User: The target is a CBS-domain-containing protein from Magnetobacterium. Its sequence is: MIGDKKVQEMMVDIFEMPHIPYWFTIKQALRLLRKSYPDVKSYPYSMMILVFDEKYHLLGSVSIQEILRGLEPEILSPAMLVGAFKDDCQLPATSWEALFDIKGKEVLQHPVSEIMTPIDTFVNHDDPVTKAAYMMFCHNIPILPVLEGKKKLLGIIRMADIFHCIAAAI

The starting design, an 84-residue minibinder, is: MTNLERMLRFVEENPVPEEAEEDKERMMKLVRKSMRGELSEDDREEIEELKAIAEKIYKKDGAPGGLAMHAAAYLLEDILDEQS

The two are predicted to dock like this:
């Protein structure tokens, strides 16, 4: 029964997912994602890097969305996007053909801490798997970090693994 | 401060178990080699070896030096890939 399983029984090793310090550059993170997930069509929802500080605090994550947003902050920042929706979704005055023309851009040298999404949600290794599933829906994310205590990152639990467990029981 | 200098300090300041201190020193030597501009494709096999060792260190004890060494391996691999 899925309800009897603990997160530690289903979680995936942290080393199956890339993890870096917050001062890695956006260029390095982009290249690491491409290297770690060479078939982008197969893993779009799980393509992320975990970001930590020098004391092993998990700070956040960087996915394709964070990288693309970070490459064009003047257009794609959350503040700019919220403003567009308030103004009846007005399109910005920009040259669309120049968007994402990143060859030689200085922004590629900026640290990932400038673009990461803070992680404010996790589960403990001894939590029920069903709690992890609920939290994934609440936060609209397909992956949760798994901690021991409040600090030690052990791995990740993925919505796909929960799905496979349920499907196998039918 | 350059990212290599940050990486060296990150590896140096994060403990590993006593039995892995030589492996930590090997990683620090590779980072220093890169700081001198001397990292080459000949070093790639050792980087991969130390990356696997770093994984073992963290899995066994949760030792923070394992994460630092693993991140160093990513950085050094990226530097080699960029030199190609």
């Amino acid at each position: 029964m899925i309800g009897d399983k603990k997160v530690q029984e289903m979680m995936v090793d942290i080393f199956e997912m890339p993890h870096i310090p917050y001062w890695f550059t956006i260029k390095q993170a982009l290249r690491l994602l491409r290297k770690s997930y060479p078939d982008v069509k197969s893993y779009p929802y799980s393509m992320m890097i975990l970001v930590f500080d020098e004391k092993y605090h998990l700070l956040g994550s960087v996915s394709i969305q964070e990288i693309l947003r970070g490459l064009e902050p003047e257009i794609l920042s959350p503040a700019m996007l919220v403003g567009a929706f308030k103004d009846d979704c007005q399109l910005p005055a920009t040259s669309w053909e120049a968007l994402f023309d990143i060859k030689g851009k200085e922004v590629l040298q900026h640290p990932v801490s400038e673009i990461m999404t803070p992680i404010d949600t996790f589960v403990n290794h001894d939590d029920p798997v069903t709690k992890a599933a609920y939290m994934m829906f609440c936060h609209n994310i397909p992956i949760l970090p798994v901690l021991e205590g409040k600090k030690k990152l052990l791995g990740i639990i993925r919505m796909a693994d929960i799905f496979h467990c349920i499907a196998a029981a039918i | 401060m350059t990212n290599l200098e940050r990486m060296l300090r990150f590896v140096e300041e994060n403990p590993v178990p006593e039995e892995a201190e030589e492996d930590k020193e090997r990683m620090m030597k590779l980072v220093r080699k890169s700081m001198r501009g001397e990292l080459s494709e000949d070093d790639r096999e050792e980087i991969e070896e130390l990356k696997a060792i770093a994984e073992k260190i963290y899995k066994k004890d949760g030792a923070p030096g394992g994460l630092a060494m693993h991140a160093a391996a990513y950085l050094l691999e990226d530097i080699l890939d960029e030199q190609s």

Where does it sit?

Expert: The target's site spans helices, strands and loops, with the rings of Phe15, Pro21, Trp23, Phe24 and Tyr56 alongside charged Asp13, Arg31 and Lys35. The binder meets it with helices 1, 3 and 4. None of these binders has been made or assayed; structures and binding effects alike are predictions.

User: Would p.Lys59Met + p.Leu75Phe be a gain or a loss for binding?

Expert: Neither, by prediction, so the starting design stays. In helix 3, Met59 still touches target Phe15 but loses the salt bridge to Asp13. In helix 4, Phe75 reaches beyond target Phe24 to Trp23 and Gln28. The effects may cancel.

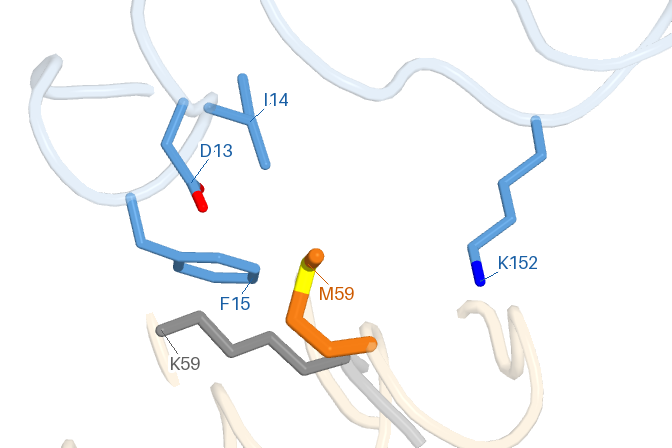
Binder p.Lys59Met is shown near target Asp13 and Phe15, with the old side chain gray, the new orange and target residues blue. These views use one predicted model apiece and draw its polar contacts as dashes; some don't hold up in repeat predictions, and the text doesn't count them.

User: Does p.Ala71Pro represent an improvement?

Expert: Yes, a predicted improvement, and it becomes the best design so far. Ala71 in helix 4 touches target Pro21; proline also reaches Phe24. Its compact ring probably fills this nonpolar patch better.

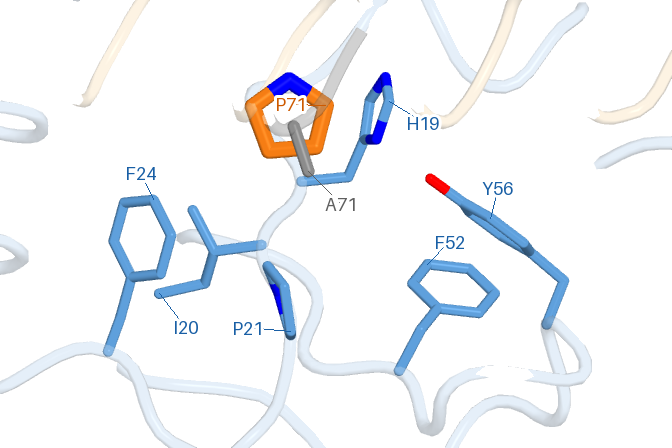
Binder p.Ala71Pro is shown near target Pro21 and Phe24.

User: Estimate whether adding p.Tyr74Phe + p.Glu77Met improves, impairs or maintains binding.

Expert: It likely impairs binding greatly in the predictions, so both edits are dropped. In helix 4, Phe74 keeps target Leu32 but loses Pro18, while Met77 rests against target Lys35 without glutamate's salt bridge. Either loss could matter.

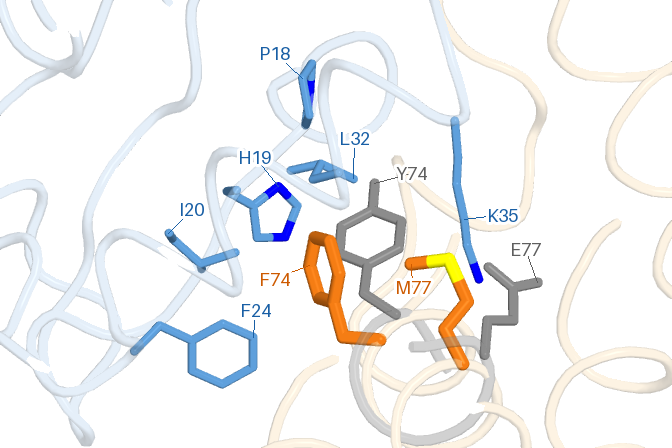
Binder p.Tyr74Phe + p.Glu77Met is shown near target Pro18, Leu32 and Lys35.

User: If the binder carried p.Tyr74His, would binding get stronger?

Expert: No, it is predicted to weaken, so Tyr74 stays. Histidine, like phenylalanine, keeps target Leu32 and loses Pro18, suggesting that tyrosine's full length is needed to span both.

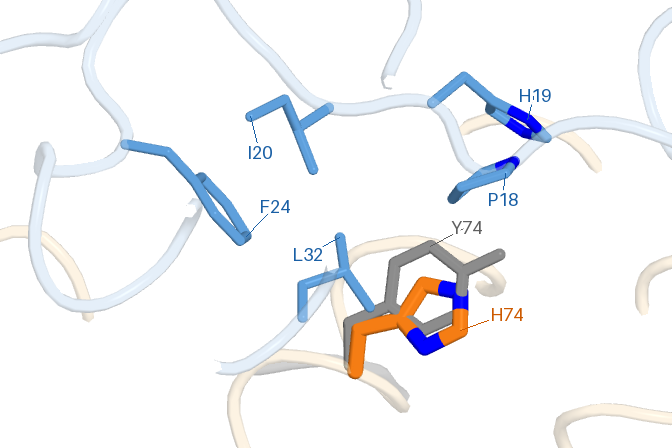
Binder p.Tyr74His is shown near target Pro18 and Leu32.

User: Would p.Phe10Glu + p.Ser34Ala be a gain or a loss?

Expert: A large predicted gain, and both edits join Pro71. In helix 1, Phe10 lies against target Pro21, Glu54 and Tyr56. Glu10 trades the Pro21 contact for Trp23 and accepts hydrogen bonds from target Trp23 and Tyr56. Position 34, in helix 2, has no lasting target contact either way. Glu10 seems the likelier cause, but this step does not isolate it.

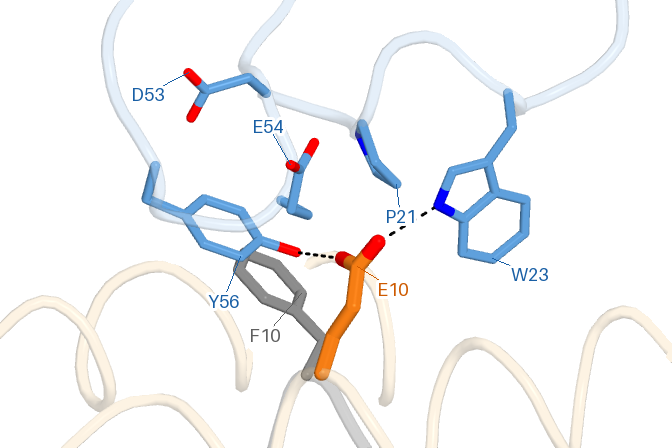
Binder p.Phe10Glu is shown near target Trp23 and Tyr56.

User: Is p.Asp78Leu an improvement?

Expert: No, a predicted regression, so Asp78 stays. Leucine at this helix 4 position touches target Gln28 and Arg31, but the salt bridges from binder Asp78 and Glu77 to target Lys35 disappear. This positive patch seems to prefer an acid at 78.

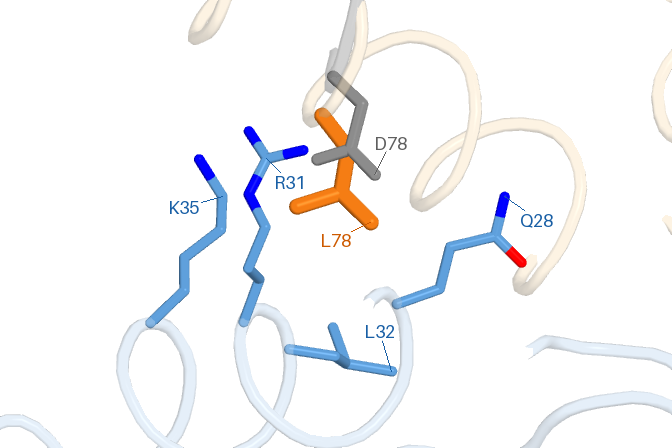
Binder p.Asp78Leu is shown near target Gln28, Arg31 and Lys35.

User: Estimate whether p.Gln83Arg improves, impairs or maintains binding.

Expert: It is expected to maintain binding and is not kept. Neither side chain, near the end of helix 4, stays in contact with the target.

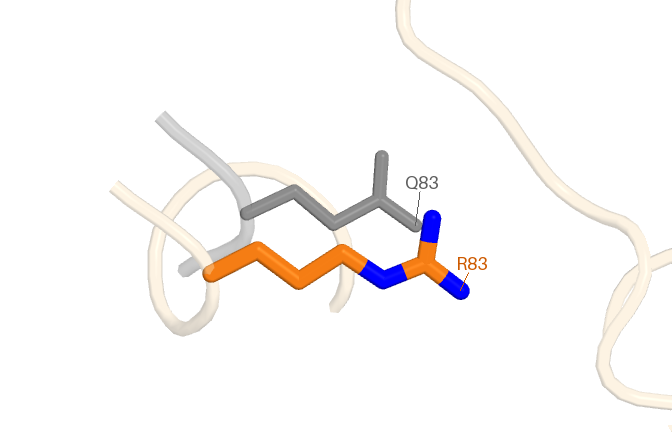
Binder p.Gln83Arg is shown with no target residue close enough to draw.

User: With p.Glu82Lys, would binding get stronger?

Expert: No, predicted binding stays about the same, and Glu82 remains. Its salt bridge from helix 4 to target Arg31 gives way to neighboring positive charges, so that bridge appears dispensable.

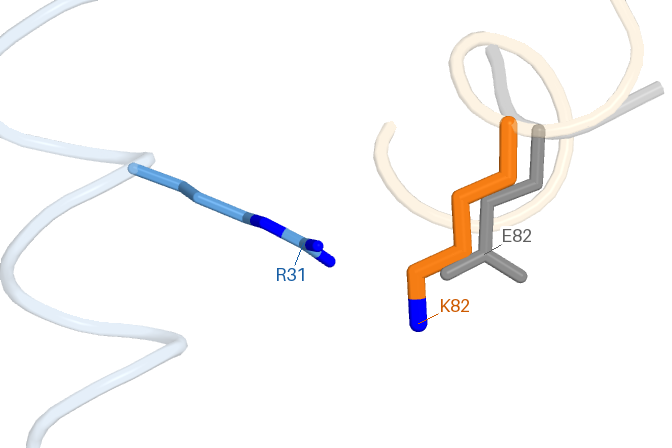
Binder p.Glu82Lys is shown near target Arg31.

User: Would p.Lys59Leu + p.Leu75Lys be a gain or a loss?

Expert: A large predicted loss, and neither is kept. The variant cannot be placed reliably on the target, so its contacts are unknown. Leucine cannot preserve Lys59's salt bridge to target Asp13, and Lys75 would put a charge where leucine meets target Phe24. The earlier tolerance of Met59 points tentatively to Lys75.

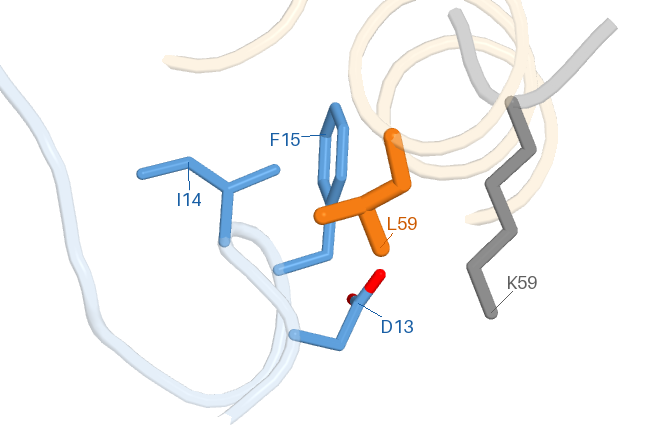
Binder p.Lys59Leu is overlaid on the earlier design's pose, near target Asp13 and Phe15.

User: Does p.Ala68Glu + p.Pro71Val represent an improvement?

Expert: No, a large predicted regression, so both helix 4 edits are dropped. Glu68 adds a hydrogen bond to target Tyr56, which alanine only touches. Val71 keeps target Pro21 and Phe24 but loses His19 and Ile20, which proline now reaches. Binder Glu10 also loses target Trp23. The edits' shares are unclear.

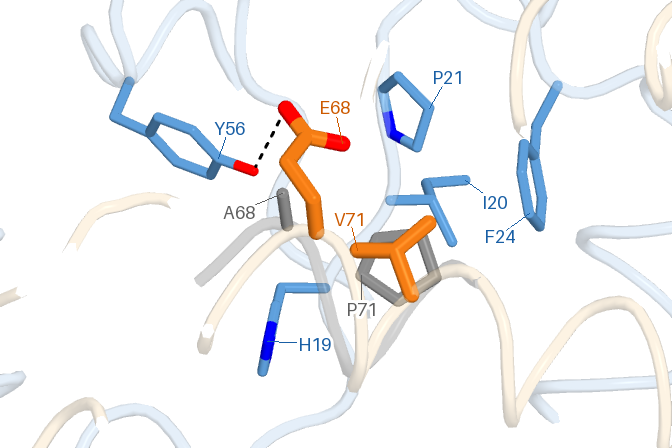
Binder p.Ala68Glu + p.Pro71Val is shown near target His19, Ile20 and Tyr56.

User: Estimate the effect of p.Glu55Lys on binding.

Expert: It likely maintains binding, by prediction, and is not kept. Both side chains touch target Phe15 from helix 3. Lysine removes a negative charge near target Asp13, without evident benefit.

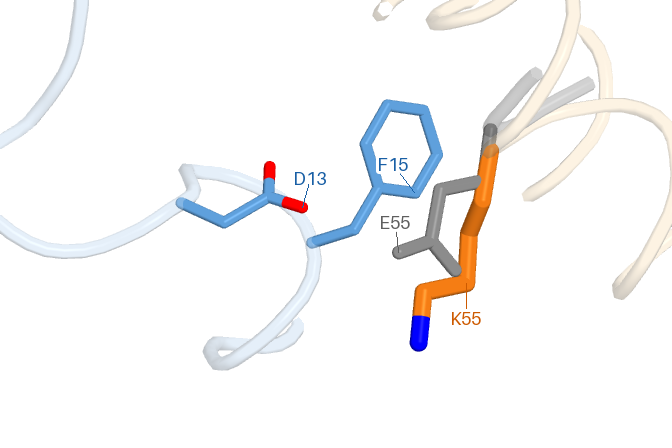
Binder p.Glu55Lys is shown near target Asp13 and Phe15.

User: If the binder carried p.Asn3Trp, would binding get stronger?

Expert: No, modelled binding stays about the same, so Asn3 remains. Both residues lean on target Trp23 from helix 1, and the larger ring finds no new partner.

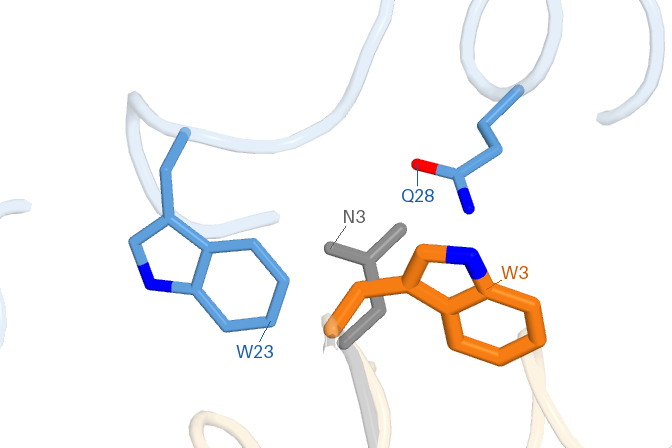
Binder p.Asn3Trp is shown near target Trp23 and Gln28.

User: Would p.Lys59Arg be a gain or a loss?

Expert: A predicted gain, and it joins the best design so far. Arg59 retains the salt bridge to target Asp13 and the hydrogen bond from its own backbone to target Lys152, while adding contact with target Phe15. Its broad, flat charged group plausibly lets it serve both acid and ring.

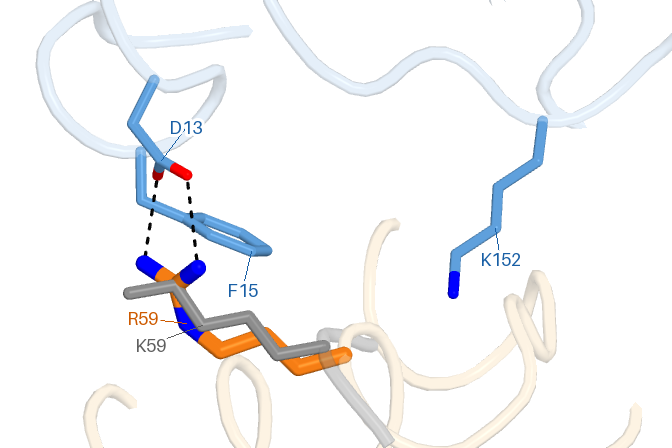
Binder p.Lys59Arg is shown near target Asp13, Phe15 and Lys152.

User: Is p.Asn3Gln an improvement?

Expert: No, predicted binding is neither better nor worse, so Asn3 stays. Glutamine keeps target Trp23 and adds a hydrogen bond to Gln28, which may merely replace one to water.

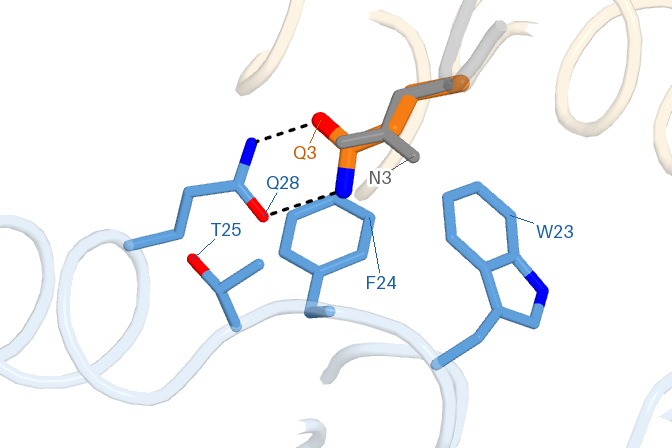
Binder p.Asn3Gln is shown near target Trp23 and Gln28.

User: Estimate whether p.Glu55Ala + p.Pro71Thr improves, impairs or maintains binding.

Expert: It is expected to impair binding severely, and neither edit is kept. Ala55 still touches target Phe15, but Thr71 loses target His19 and Ile20. Binder Leu67's backbone also loses its hydrogen bond to His19.

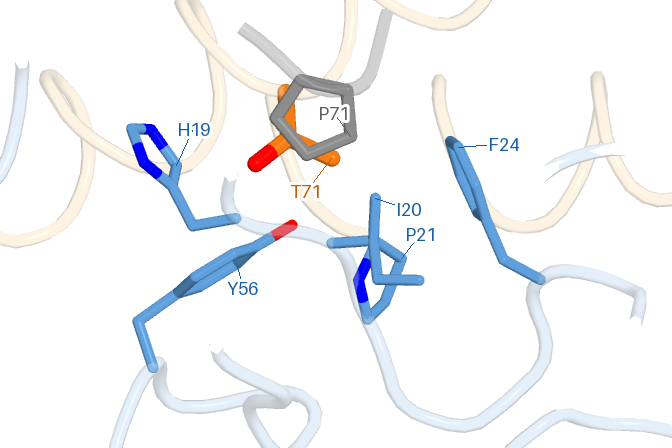
Binder p.Pro71Thr is shown near target His19, Ile20 and Pro21.

User: With p.Pro71Thr alone, would binding get stronger?

Expert: No, it is predicted to weaken sharply, so Pro71 stays. The same contacts vanish, although binder His70 gains a hydrogen bond to target His19. This step shows that threonine suffices for the drop. Like valine, it branches next to the backbone and probably fits less snugly than proline's ring.

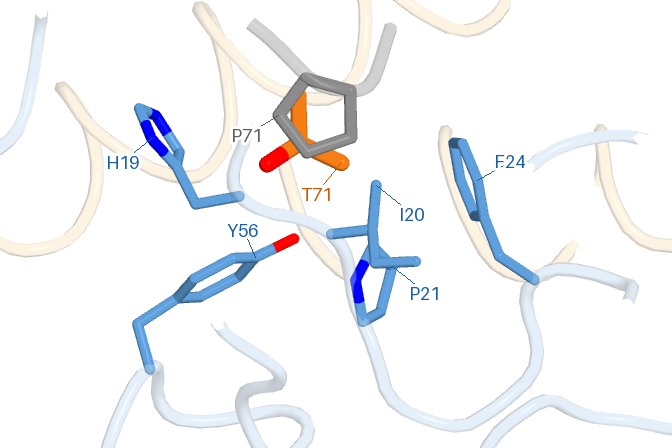
Binder p.Pro71Thr is shown near target His19, Phe24 and Tyr56.

User: Would p.Arg6Ile + p.Glu10Tyr be a gain or a loss?

Expert: A large predicted loss, so both are dropped. Ile6 in helix 1 touches target Trp23, as arginine does. Tyr10 meets target Pro21 and bonds to Asp53's backbone, but loses glutamate's hydrogen bonds to Trp23 and Tyr56. That fits a preference for glutamate over aromatic rings, though Ile6 may contribute.

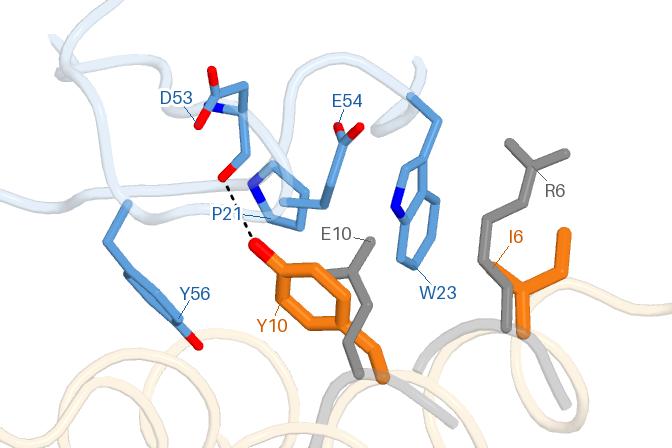
Binder p.Arg6Ile + p.Glu10Tyr is shown near target Trp23, Asp53 and Tyr56.

User: Which design is best overall?

Expert: The one carrying p.Phe10Glu + p.Ser34Ala + p.Lys59Arg + p.Ala71Pro, predicted to bind far better than the start, with a confidently modelled interface. Its sequence is: MTNLERMLREVEENPVPEEAEEDKERMMKLVRKAMRGELSEDDREEIEELKAIAEKIYRKDGAPGGLAMHPAAYLLEDILDEQS

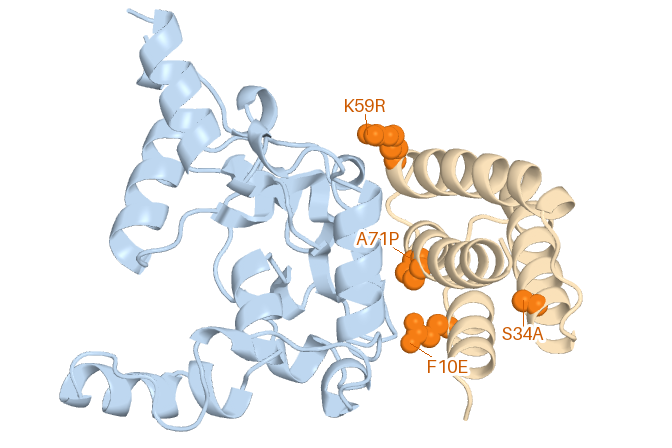
The final complex shows the target in pale blue, the binder in pale orange and the changed side chains as orange spheres.

User: What does this target want from a binder?

Expert: The predictions favor proline at binder position 71, fitted against target His19, Ile20, Pro21 and Phe24, and tyrosine at 74, spanning target Pro18 and Leu32. They favor arginine at 59 for target Asp13 and Phe15, and an acid at 78 beside target Arg31 and Lys35. Paired edits suggest, less firmly, glutamate at 10 to accept hydrogen bonds from target Trp23 and Tyr56, and a nonpolar residue at 75 against target Phe24. Binder Tyr58 and Leu67 also cover target Phe15, though neither is varied.

The edits at binder positions 3, 82 and 83, and lysine at 55, make little predicted difference. The predictions argue against threonine at 71, histidine at 74 and leucine at 78, and more tentatively against valine at 71, phenylalanine at 74, an aromatic ring at 10 and a positive charge at 75.